Target, the tyrosine-protein kinase PtkA: MTGAPGNGADPTAPPVVLFDFDGTLADTIPLIVASFRHTVAEVVGHEVTDVEARSWIGHTLIDTFGQRYPARADELVTAYRAWNLAHHDELIRPVDGIPEVLDGLLAAGSRIGVVSSKSVHTVRRGLDAVGLAHDFEVLVGLESTTVHKPHAEPLLHAAHTLAVEPSDCVYVGDAVVDIRAAQAAGMRGIAVTWGAGTVAELRDAGAVDVVDTAGELLGILLRSA

Starting design, a 63-residue minibinder: MTQAEKIYILYGWSYELIKKEYPELSYDDKGDIVDKLLYYLAKFDPEKFEEYWQEYLKWKAKQ

The two are predicted to dock like this:
């Protein structure tokens, strides 16, 4: 079903919806938290809490480790990647209702894409693992830009690739970094609560739209801003 | 030994091989090459994955 632009309820759907991957399209939070905690304990002997590890989600690995453990950052990135890969299929989980959100957006004529801090390969690996075979027209990953979330560049790169204006796009994410990236790019940001950020953190970052379920997400997306 | 334990060990070894062969690549590019290799072998070609593990063991035995 493809509708002509500007007709009926379909024209009220956003033209483009961009998604973070981790904690948004897939429940990778347990995998990521375990990967951080294991590698920091093994490499530097420090105990990292769940809360602290969750707060790191959404930034690149080298930024996270480079800021916190500059002398051991490369070793930590390598150990993290090794552990994360080894436990990927065991710990990654689908998010209930996400396939229905994607189906609903595509049926309404929205175009979809992913903007993530991980490499495009790692995003594809995750999409395959949770069974999301939908037509994502753009995958923006770590290698796609030189400046990363919370800066605008990855989101602006996605909009440029799709030949649309930032104002045509909605960005859906689960972390403070996502909300700030959307703001920086001039895009509507929608925060989901099933990932890394708490409601309080997301609201403090300026999130106006905060949803608790995939059904609510689809509902707010199809109501038009 | 589980496949996960083998992946963890093979990652470090494979990364050092890539680091020696392609020193100019960024950390992220080197890591992505190793990730792709091990993911492909472990998920889609377990016989080749096991052969790769045996090559590691042969290498390790010489150290």
């Amino acid at each position: 079903m493809t509708g002509a632009p500007g007709n009926g309820a379909d024209p009220t759907a956003p033209p483009v919806v961009l998604f973070d991957f981790d904690g948004t399209l897939a429940d990778t939070i347990p995998l990521i938290v375990a990967s951080f905690r294991h590698t920091v304990a093994e490499v530097v002997g420090h105990e990292v809490t769940d809360v602290e590890a969750r707060s790191w989600i959404g930034h690149t690995l080298i930024d996270t480790f480079g800021q916190r453990y500059p002398a051991r950052a490369d070793e930590l990135v390598t150990a993290y990647r090794a552990w994360n890969l080894a436990h990927h299929d065991e710990l990654i989980r689908p998010v209930d209702g996400i396939p229905e959100v994607l189906d609903g957006l595509l049926a309404a004529g929205s175009r979809i894409g992913v903007v993530s801090s991980k490499s495009v390969h790692t995003v594809r690996r995750g999409l395959d693992a949770v069974g999301l075979a939908h037509d994502f027209e753009v995958l923006v990953g770590l290698e796609s830009t030189t400046v990363h979330k919370p800066h605008a560049e990855p989101l602006l790169h996605a909009a440029h690739t799709l030949a649309v204006e930032p104002s045509d796009c909605v960005y859906v994410g689960d972390a403070v970094v996502d909300i700030r990236a959307a703001q920086a790019a001039g895009m509507r940001g929608i925060a989901v609560t099933w990932g890394a950020g708490t409601v309080a953190e997301l609201r403090d970052a300026g999130a106006v739209d905060v949803v608790d379920t995939a059904g609510e997400l689809l509902g707010i997306l199809l109501r038009s801003a | 030994m589980t496949q996960a334990e083998k992946i963890y060990i093979l990652y470090g070894w494979s990364y050092e091989l890539i680091k020696k062969e392609y020193p100019e690549l960024s950390y992220d590019d080197k890591g992505d090459i190793v990730d792709k290799l091990l993911y492909y072998l472990a998920k889609f070609d377990p016989e080749k994955f096991e052969e790769y593990w045996q090559e590691y063991l042969k290498w390790k035995a010489k150290q």

The site is a mostly helical surface of PtkA. Its middle is formed by Thr78, Arg81, Ala82, Trp83, Leu85 and Ala86, with Glu42, Asp74, Asp89, Ser119, His121, Arg125 and Leu142 nearby. The binder meets it with its first helix (contacts from Ala4 to Tyr15) and its second (Tyr27 to Lys43). None of these binders has been made or tested; all structures and binding effects are predictions. Each design is built on, and compared with, the best sequence so far, called the parent sequence.

Design 1 is Tyr8→Lys, replacing a tyrosine that hydrogen-bonds to the target's Glu42 and rests against Ala82 and Trp83. With Tyr8→Lys, the binder is predicted to hold the target more firmly, and this becomes the parent sequence. Lys8 lies along the target's Trp83 and Ala86. A positive charge may suit the neighbourhood of Glu42, but no salt bridge appears, and the contacts do not clearly explain the gain.

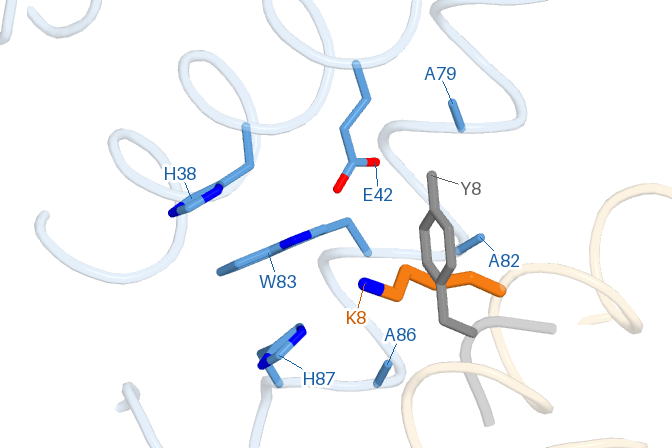
Tyr8→Lys near the target's Glu42, Trp83 and Ala86, with the old side chain gray, the new one orange and target residues blue. Only one of the repeated predictions is pictured each time, with dashes for its possible hydrogen bonds; the text counts only contacts that most of the models share.

Design 2 is Ala4→Glu, where the small alanine sits against the target's Ala86. Put simply, Ala4→Glu is expected to make the binder stick far less tightly, and it is dropped. Glu4 still reaches Ala86, but its carboxylate comes close to the target's Glu90. Repulsion between the negative charges is the likely cost.

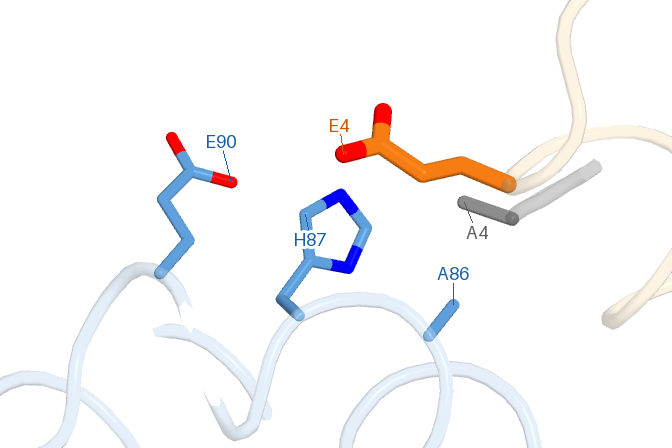
Ala4→Glu beside the target's Ala86, His87 and Glu90.

Design 3 is Lys8→Tyr + Tyr15→Phe + Lys36→Glu. In the parent sequence, Lys8 touches the target's Trp83 and Ala86, Tyr15 its Thr78, and Lys36 its His121. Computed binding strength seems higher than for the parent sequence, so all three replacements are carried forward.

The restored Tyr8 rests on the target's Ala82 and Trp83, Phe15 only grazes Thr78, and Glu36 adds a hydrogen bond to His121. Elsewhere, binder Tyr11 gains a hydrogen bond to target Arg81, and binder Tyr27 bonds to Thr78 and the Asp74 backbone, while binder Asp35 loses its bond to His121. A carboxylate plausibly suits that histidine better than lysine does, but no single replacement can take the credit.

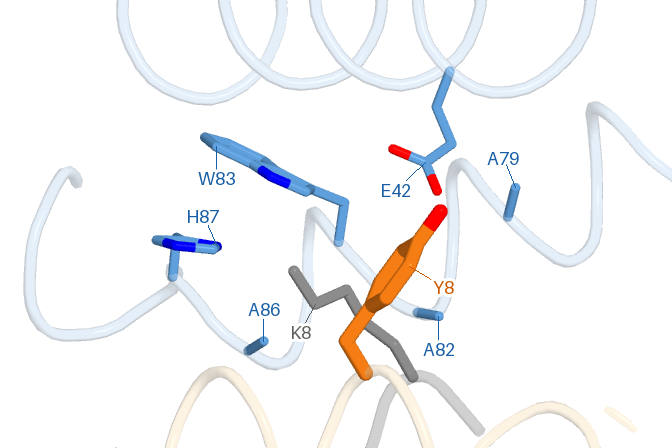
Lys8→Tyr among the target's Glu42, Ala82, Trp83 and Ala86.

Design 4 is Tyr11→Ala. The tyrosine lies across the target's Thr78, Arg81, Ala82 and Leu85 and hydrogen-bonds to Arg81. Judged against the parent sequence, the variant's modelled hold is far looser, so Tyr11 stays. Ala11 reaches only Ala82, and binder Tyr39 no longer rests against target Asp89. A methyl group probably leaves bare much of the helix surface that the ring covers.

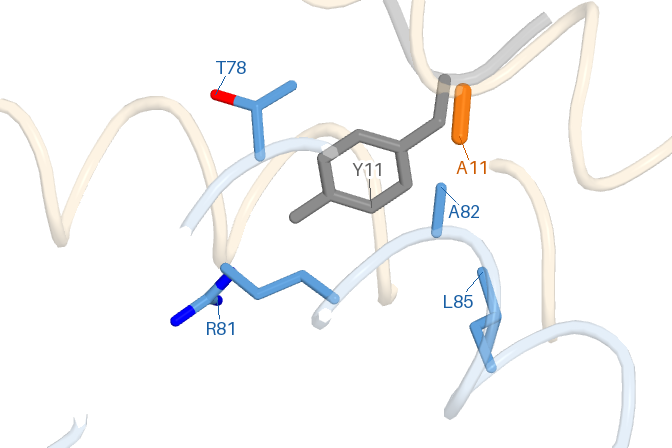
Tyr11→Ala facing the target's Thr78, Arg81, Ala82 and Leu85.

Design 5, Tyr11→Arg, exchanges the same ring, which spans the target from Thr78 to Leu85, for a long, charged side chain. With Tyr11→Arg in place, predicted binding falls sharply, and the parent sequence stands. Arg11 touches the target's Ala82 and brings its positive charge close to Arg81. Binder Gly31 loses its backbone hydrogen bond to Arg81, though binder Asp35 gains contact with Leu85. Lost ring packing and charge repulsion probably both contribute.

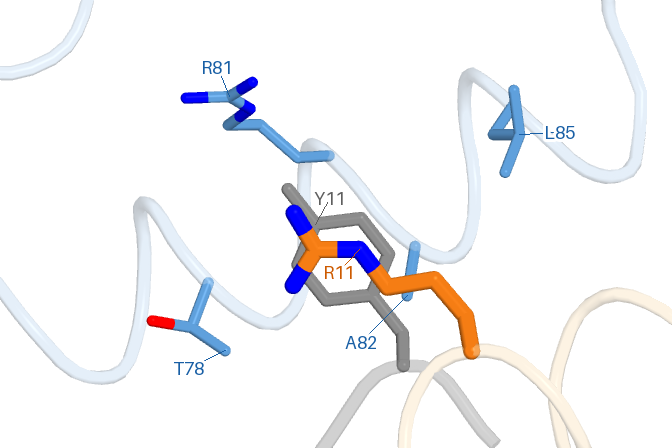
Tyr11→Arg with the target's Thr78, Arg81, Ala82 and Leu85.

Design 6 is Tyr8→Asp + Tyr11→Phe + Asp28→Arg. Beforehand, Tyr8 leans on the target's Ala82 and Trp83, Tyr11 covers the middle of the site and bonds to Arg81, and Asp28 just brushes that arginine. The bottom line is much poorer predicted binding, and none of the three is kept. The variant cannot be placed reliably, so its contacts are unknown. Removing the ring at position 8 or putting a positive charge near target Arg81 could be responsible, and the effect of Phe11 alone cannot be separated out.

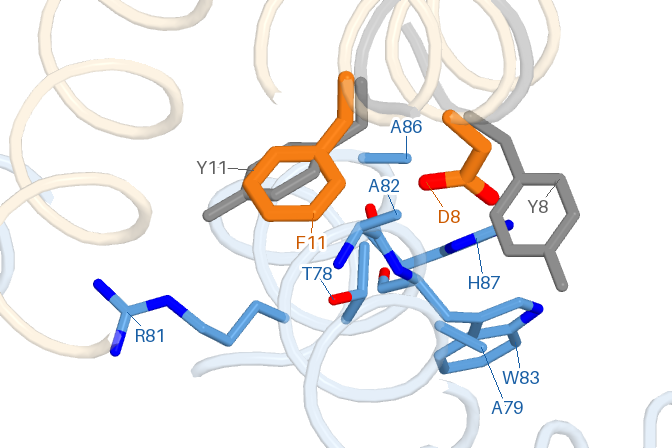
Tyr11→Phe and Tyr8→Asp, laid onto the earlier design's pose, near the target's Arg81, Ala82 and Trp83.

Design 7 is Lys43→Met, at a lysine that forms a salt bridge with the target's Asp89. With this replacement, the binder is predicted to hold the target far less firmly, and Lys43 is retained. Met43 finds no lasting partner. Binder Tyr39 also loses its hydrogen bond and packing with Asp89, and binder Glu36 its packing with target His121. Methionine has similar reach but no charge, which suggests that the salt bridge secures this end of the helix.

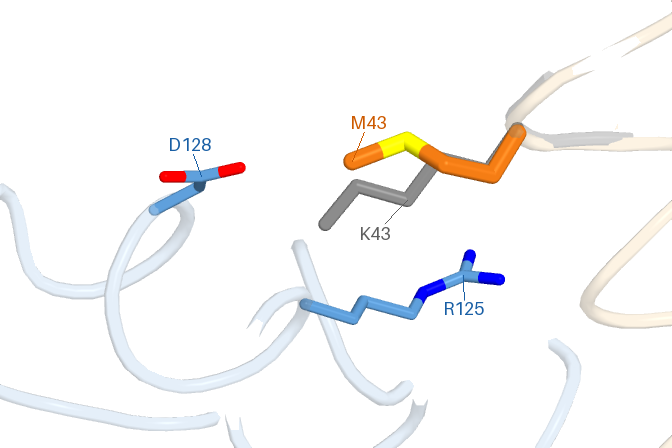
Lys43→Met, with the old binder laid onto the new pose, near the target's Arg125 and Asp128.

Design 8 is Ile7→Thr + Tyr39→Asp + Lys43→Ile. In the parent sequence, Ile7 sits on the target's Leu85 and Ala86. Tyr39 lies against the target's Leu85, Arg125 and Asp89, hydrogen-bonding to the last, which also pairs with binder Lys43. Put simply, the combination is expected to stick far less tightly, and it is discarded. No trustworthy bound arrangement emerges. Less nonpolar cover for Leu85 and a less favorable charge balance around Asp89 are plausible causes, but their shares are unknown.

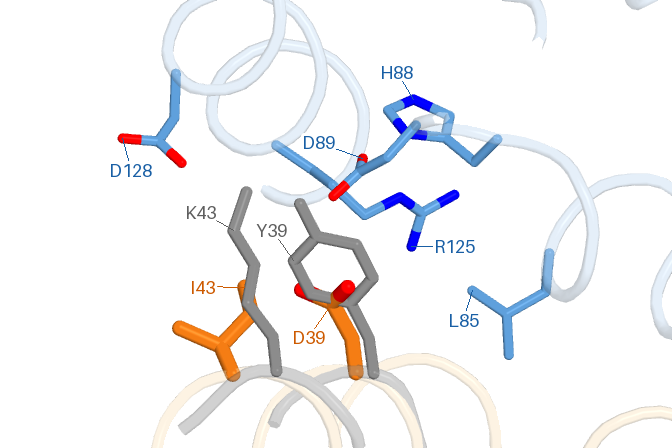
Tyr39→Asp and Lys43→Ile, laid onto the earlier design's pose, near the target's Leu85, Asp89 and Arg125.

Design 9, Asp35→Glu, lengthens an acid that forms a salt bridge with the target's Arg81. Computed binding strength seems about level with the parent sequence, which stays as it is. Glu35 pairs with the target's Arg81 and Arg125, touches Leu85 and hydrogen-bonds to His121. Meanwhile, binder Tyr11 and Gly31 lose their hydrogen bonds to Arg81, and Tyr11 comes away from Leu85. The gains and losses may simply cancel.

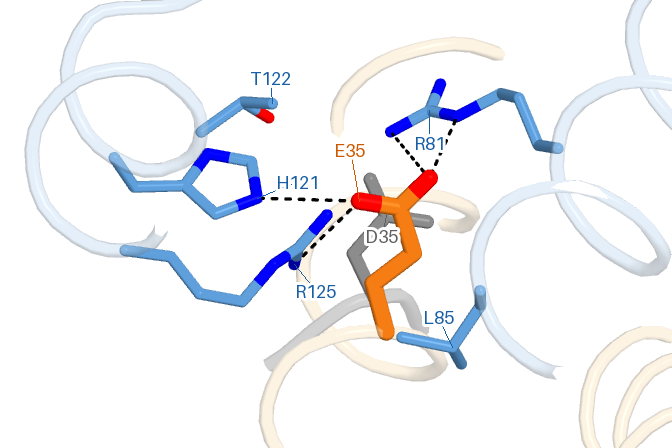
Asp35→Glu among the target's Arg81, Leu85, His121 and Arg125.

Design 10 is Ile7→Ser + Tyr11→Ile + Asp28→Tyr. Ile7 meets the target's Leu85 and Ala86, Tyr11 spans Thr78 to Leu85, and Asp28 makes only glancing contact with Arg81. Judged against the parent sequence, the modelled hold is much looser, and the design is set aside. Its position on the target is too uncertain to read contacts from. Shrinking both Ile7 and Tyr11 may strip away nonpolar packing, although Tyr28 could also contribute.

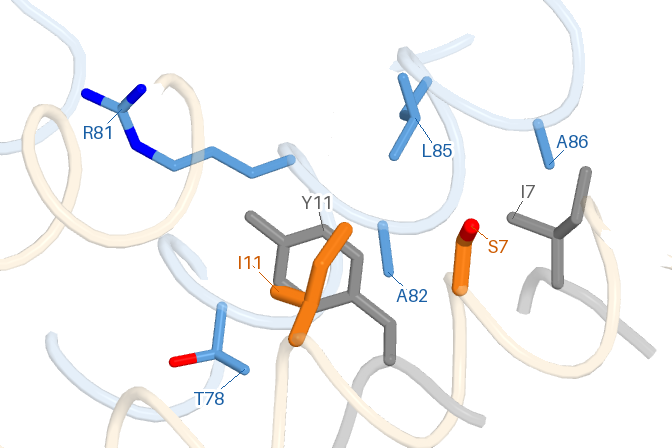
Tyr11→Ile and Ile7→Ser with the target's Thr78, Arg81, Leu85 and Ala86.

Design 11, Lys43→Asn, puts a neutral amide where the lysine pairs with the target's Asp89. With Asn43 in place, predicted binding falls steeply, so the lysine remains. The asparagine hardly reaches Asp89, binder Tyr39 loses its hold on that residue, and binder Tyr11 loses its hydrogen bond to target Arg81. Taken with the methionine result, this suggests that the position needs a positive charge, with neither length nor polarity enough alone.

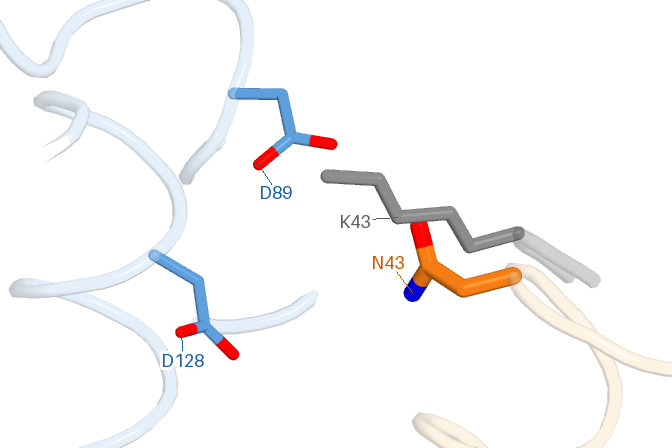
Lys43→Asn near the target's Asp89 and Asp128.

Design 12 is Asp28→Gln, at an aspartate that only skims the target's Arg81. The bottom line is improved predicted binding, and this becomes the parent sequence. Gln28 hydrogen-bonds to Arg81 through its own backbone and rests against the target's Leu142. Elsewhere, binder Tyr11 and Asp35 give up their polar links to Arg81, and binder Tyr39 its hydrogen bond to target Asp89. The longer, uncharged side chain may sit more comfortably beside the nonpolar leucine, outweighing these losses.

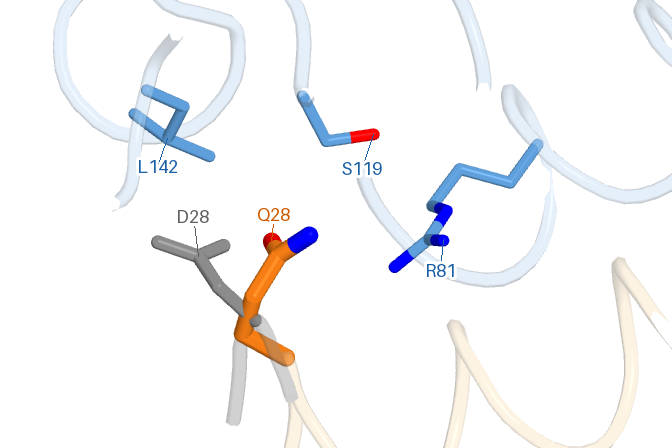
Asp28→Gln beside the target's Arg81, Ser119 and Leu142.

Design 13 is Tyr11→Val. In this parent sequence the ring still covers the target's Thr78, Arg81, Ala82 and Leu85, now without a hydrogen bond. With Tyr11→Val, the binder is predicted to hold the target much less firmly, and the replacement is dropped. Val11 touches only Ala82, and binder Phe15 leaves Thr78. Binder Asp35 switches from target Arg125 to Arg81 and touches Leu85, while binder Tyr39 regains its bond to Asp89. A small hydrophobic group apparently cannot stand in for the broad ring.

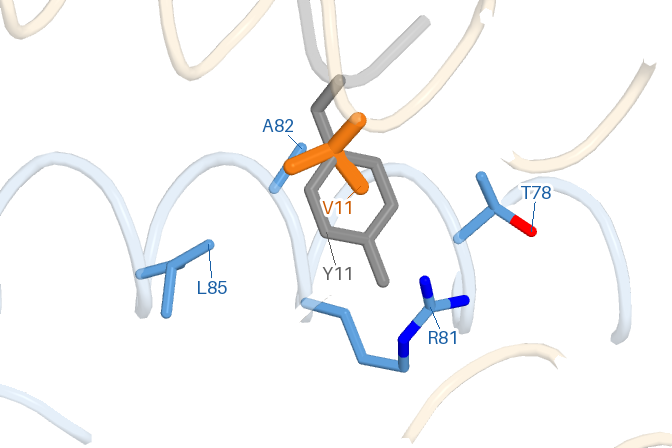
Tyr11→Val opposite the target's Thr78, Arg81, Ala82 and Leu85.

Design 14 is Asp32→His. The aspartate forms a salt bridge with the target's Arg81 and touches His121. Put simply, Asp32→His is expected to make the binder stick less tightly, so Asp32 stays. His32 rests against and hydrogen-bonds to target His121, which binder Asp35 now also leans on, but the salt bridge is gone. The new contacts probably do not repay the lost charge pair.

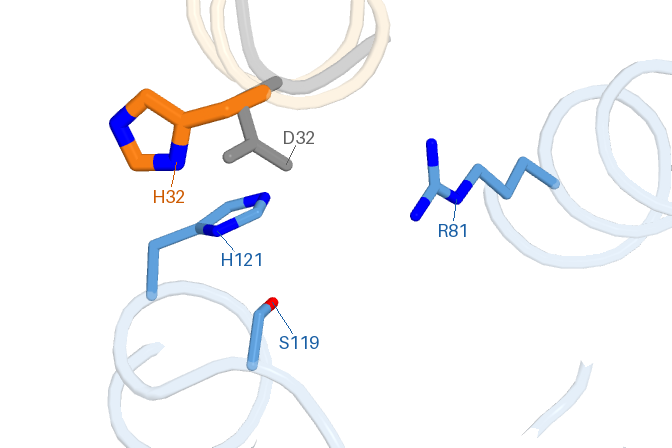
Asp32→His near the target's Arg81, Ser119 and His121.

Design 15 is Tyr27→Thr, where the ring lies against the target's Asp74. Computed binding strength seems roughly level with the parent sequence, and Tyr27 is kept. Thr27 touches Asp74 as well, suggesting that this contact does not depend on an aromatic ring.

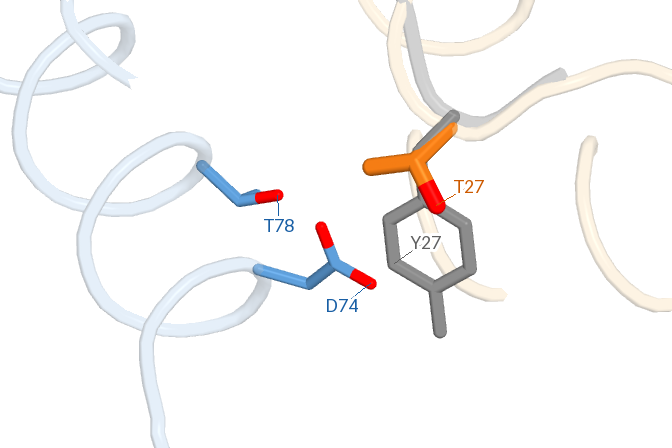
Tyr27→Thr beside the target's Asp74 and Thr78.

The best overall is design 12, which differs from the start by Tyr15→Phe + Asp28→Gln + Lys36→Glu. Its interface is modelled with confidence, and it is predicted to bind far better than the starting design.

Final sequence: MTQAEKIYILYGWSFELIKKEYPELSYQDKGDIVDELLYYLAKFDPEKFEEYWQEYLKWKAKQ

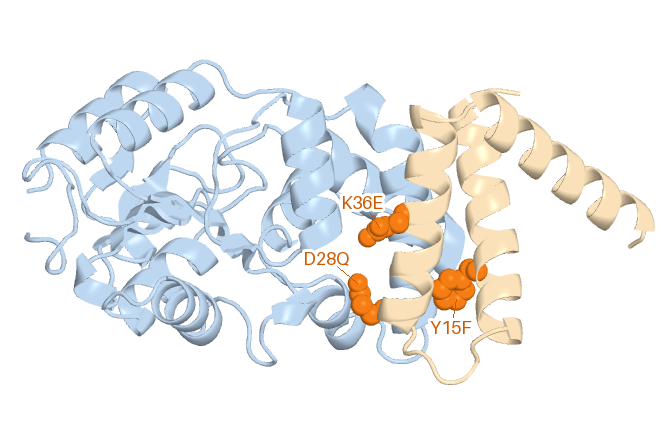
The whole final complex, with the target pale blue, the binder pale orange and side chains that differ from the start as orange spheres.

Against PtkA, the predictions favor a nonpolar centre bordered by matched charges. The binder's clearest anchors are Tyr11, a broad ring over the target's Thr78, Arg81, Ala82 and Leu85, and Lys43, a long positive side chain reaching target Asp89. They also favor an acid at binder position 32 for target Arg81, glutamine at 28 beside target Leu142, and alanine over glutamate at 4. Binder Ile7 and Tyr39 cover Leu85, and Phe15 and Glu36 belong to a favored combination, but none of these is examined alone. Binder position 8 accommodates tyrosine or lysine, 27 tyrosine or threonine, and 35 either acid.

The predictions argue against small or positively charged side chains at binder position 11, neutral replacements for Lys43 or Asp32, and an acid next to the target's Glu90.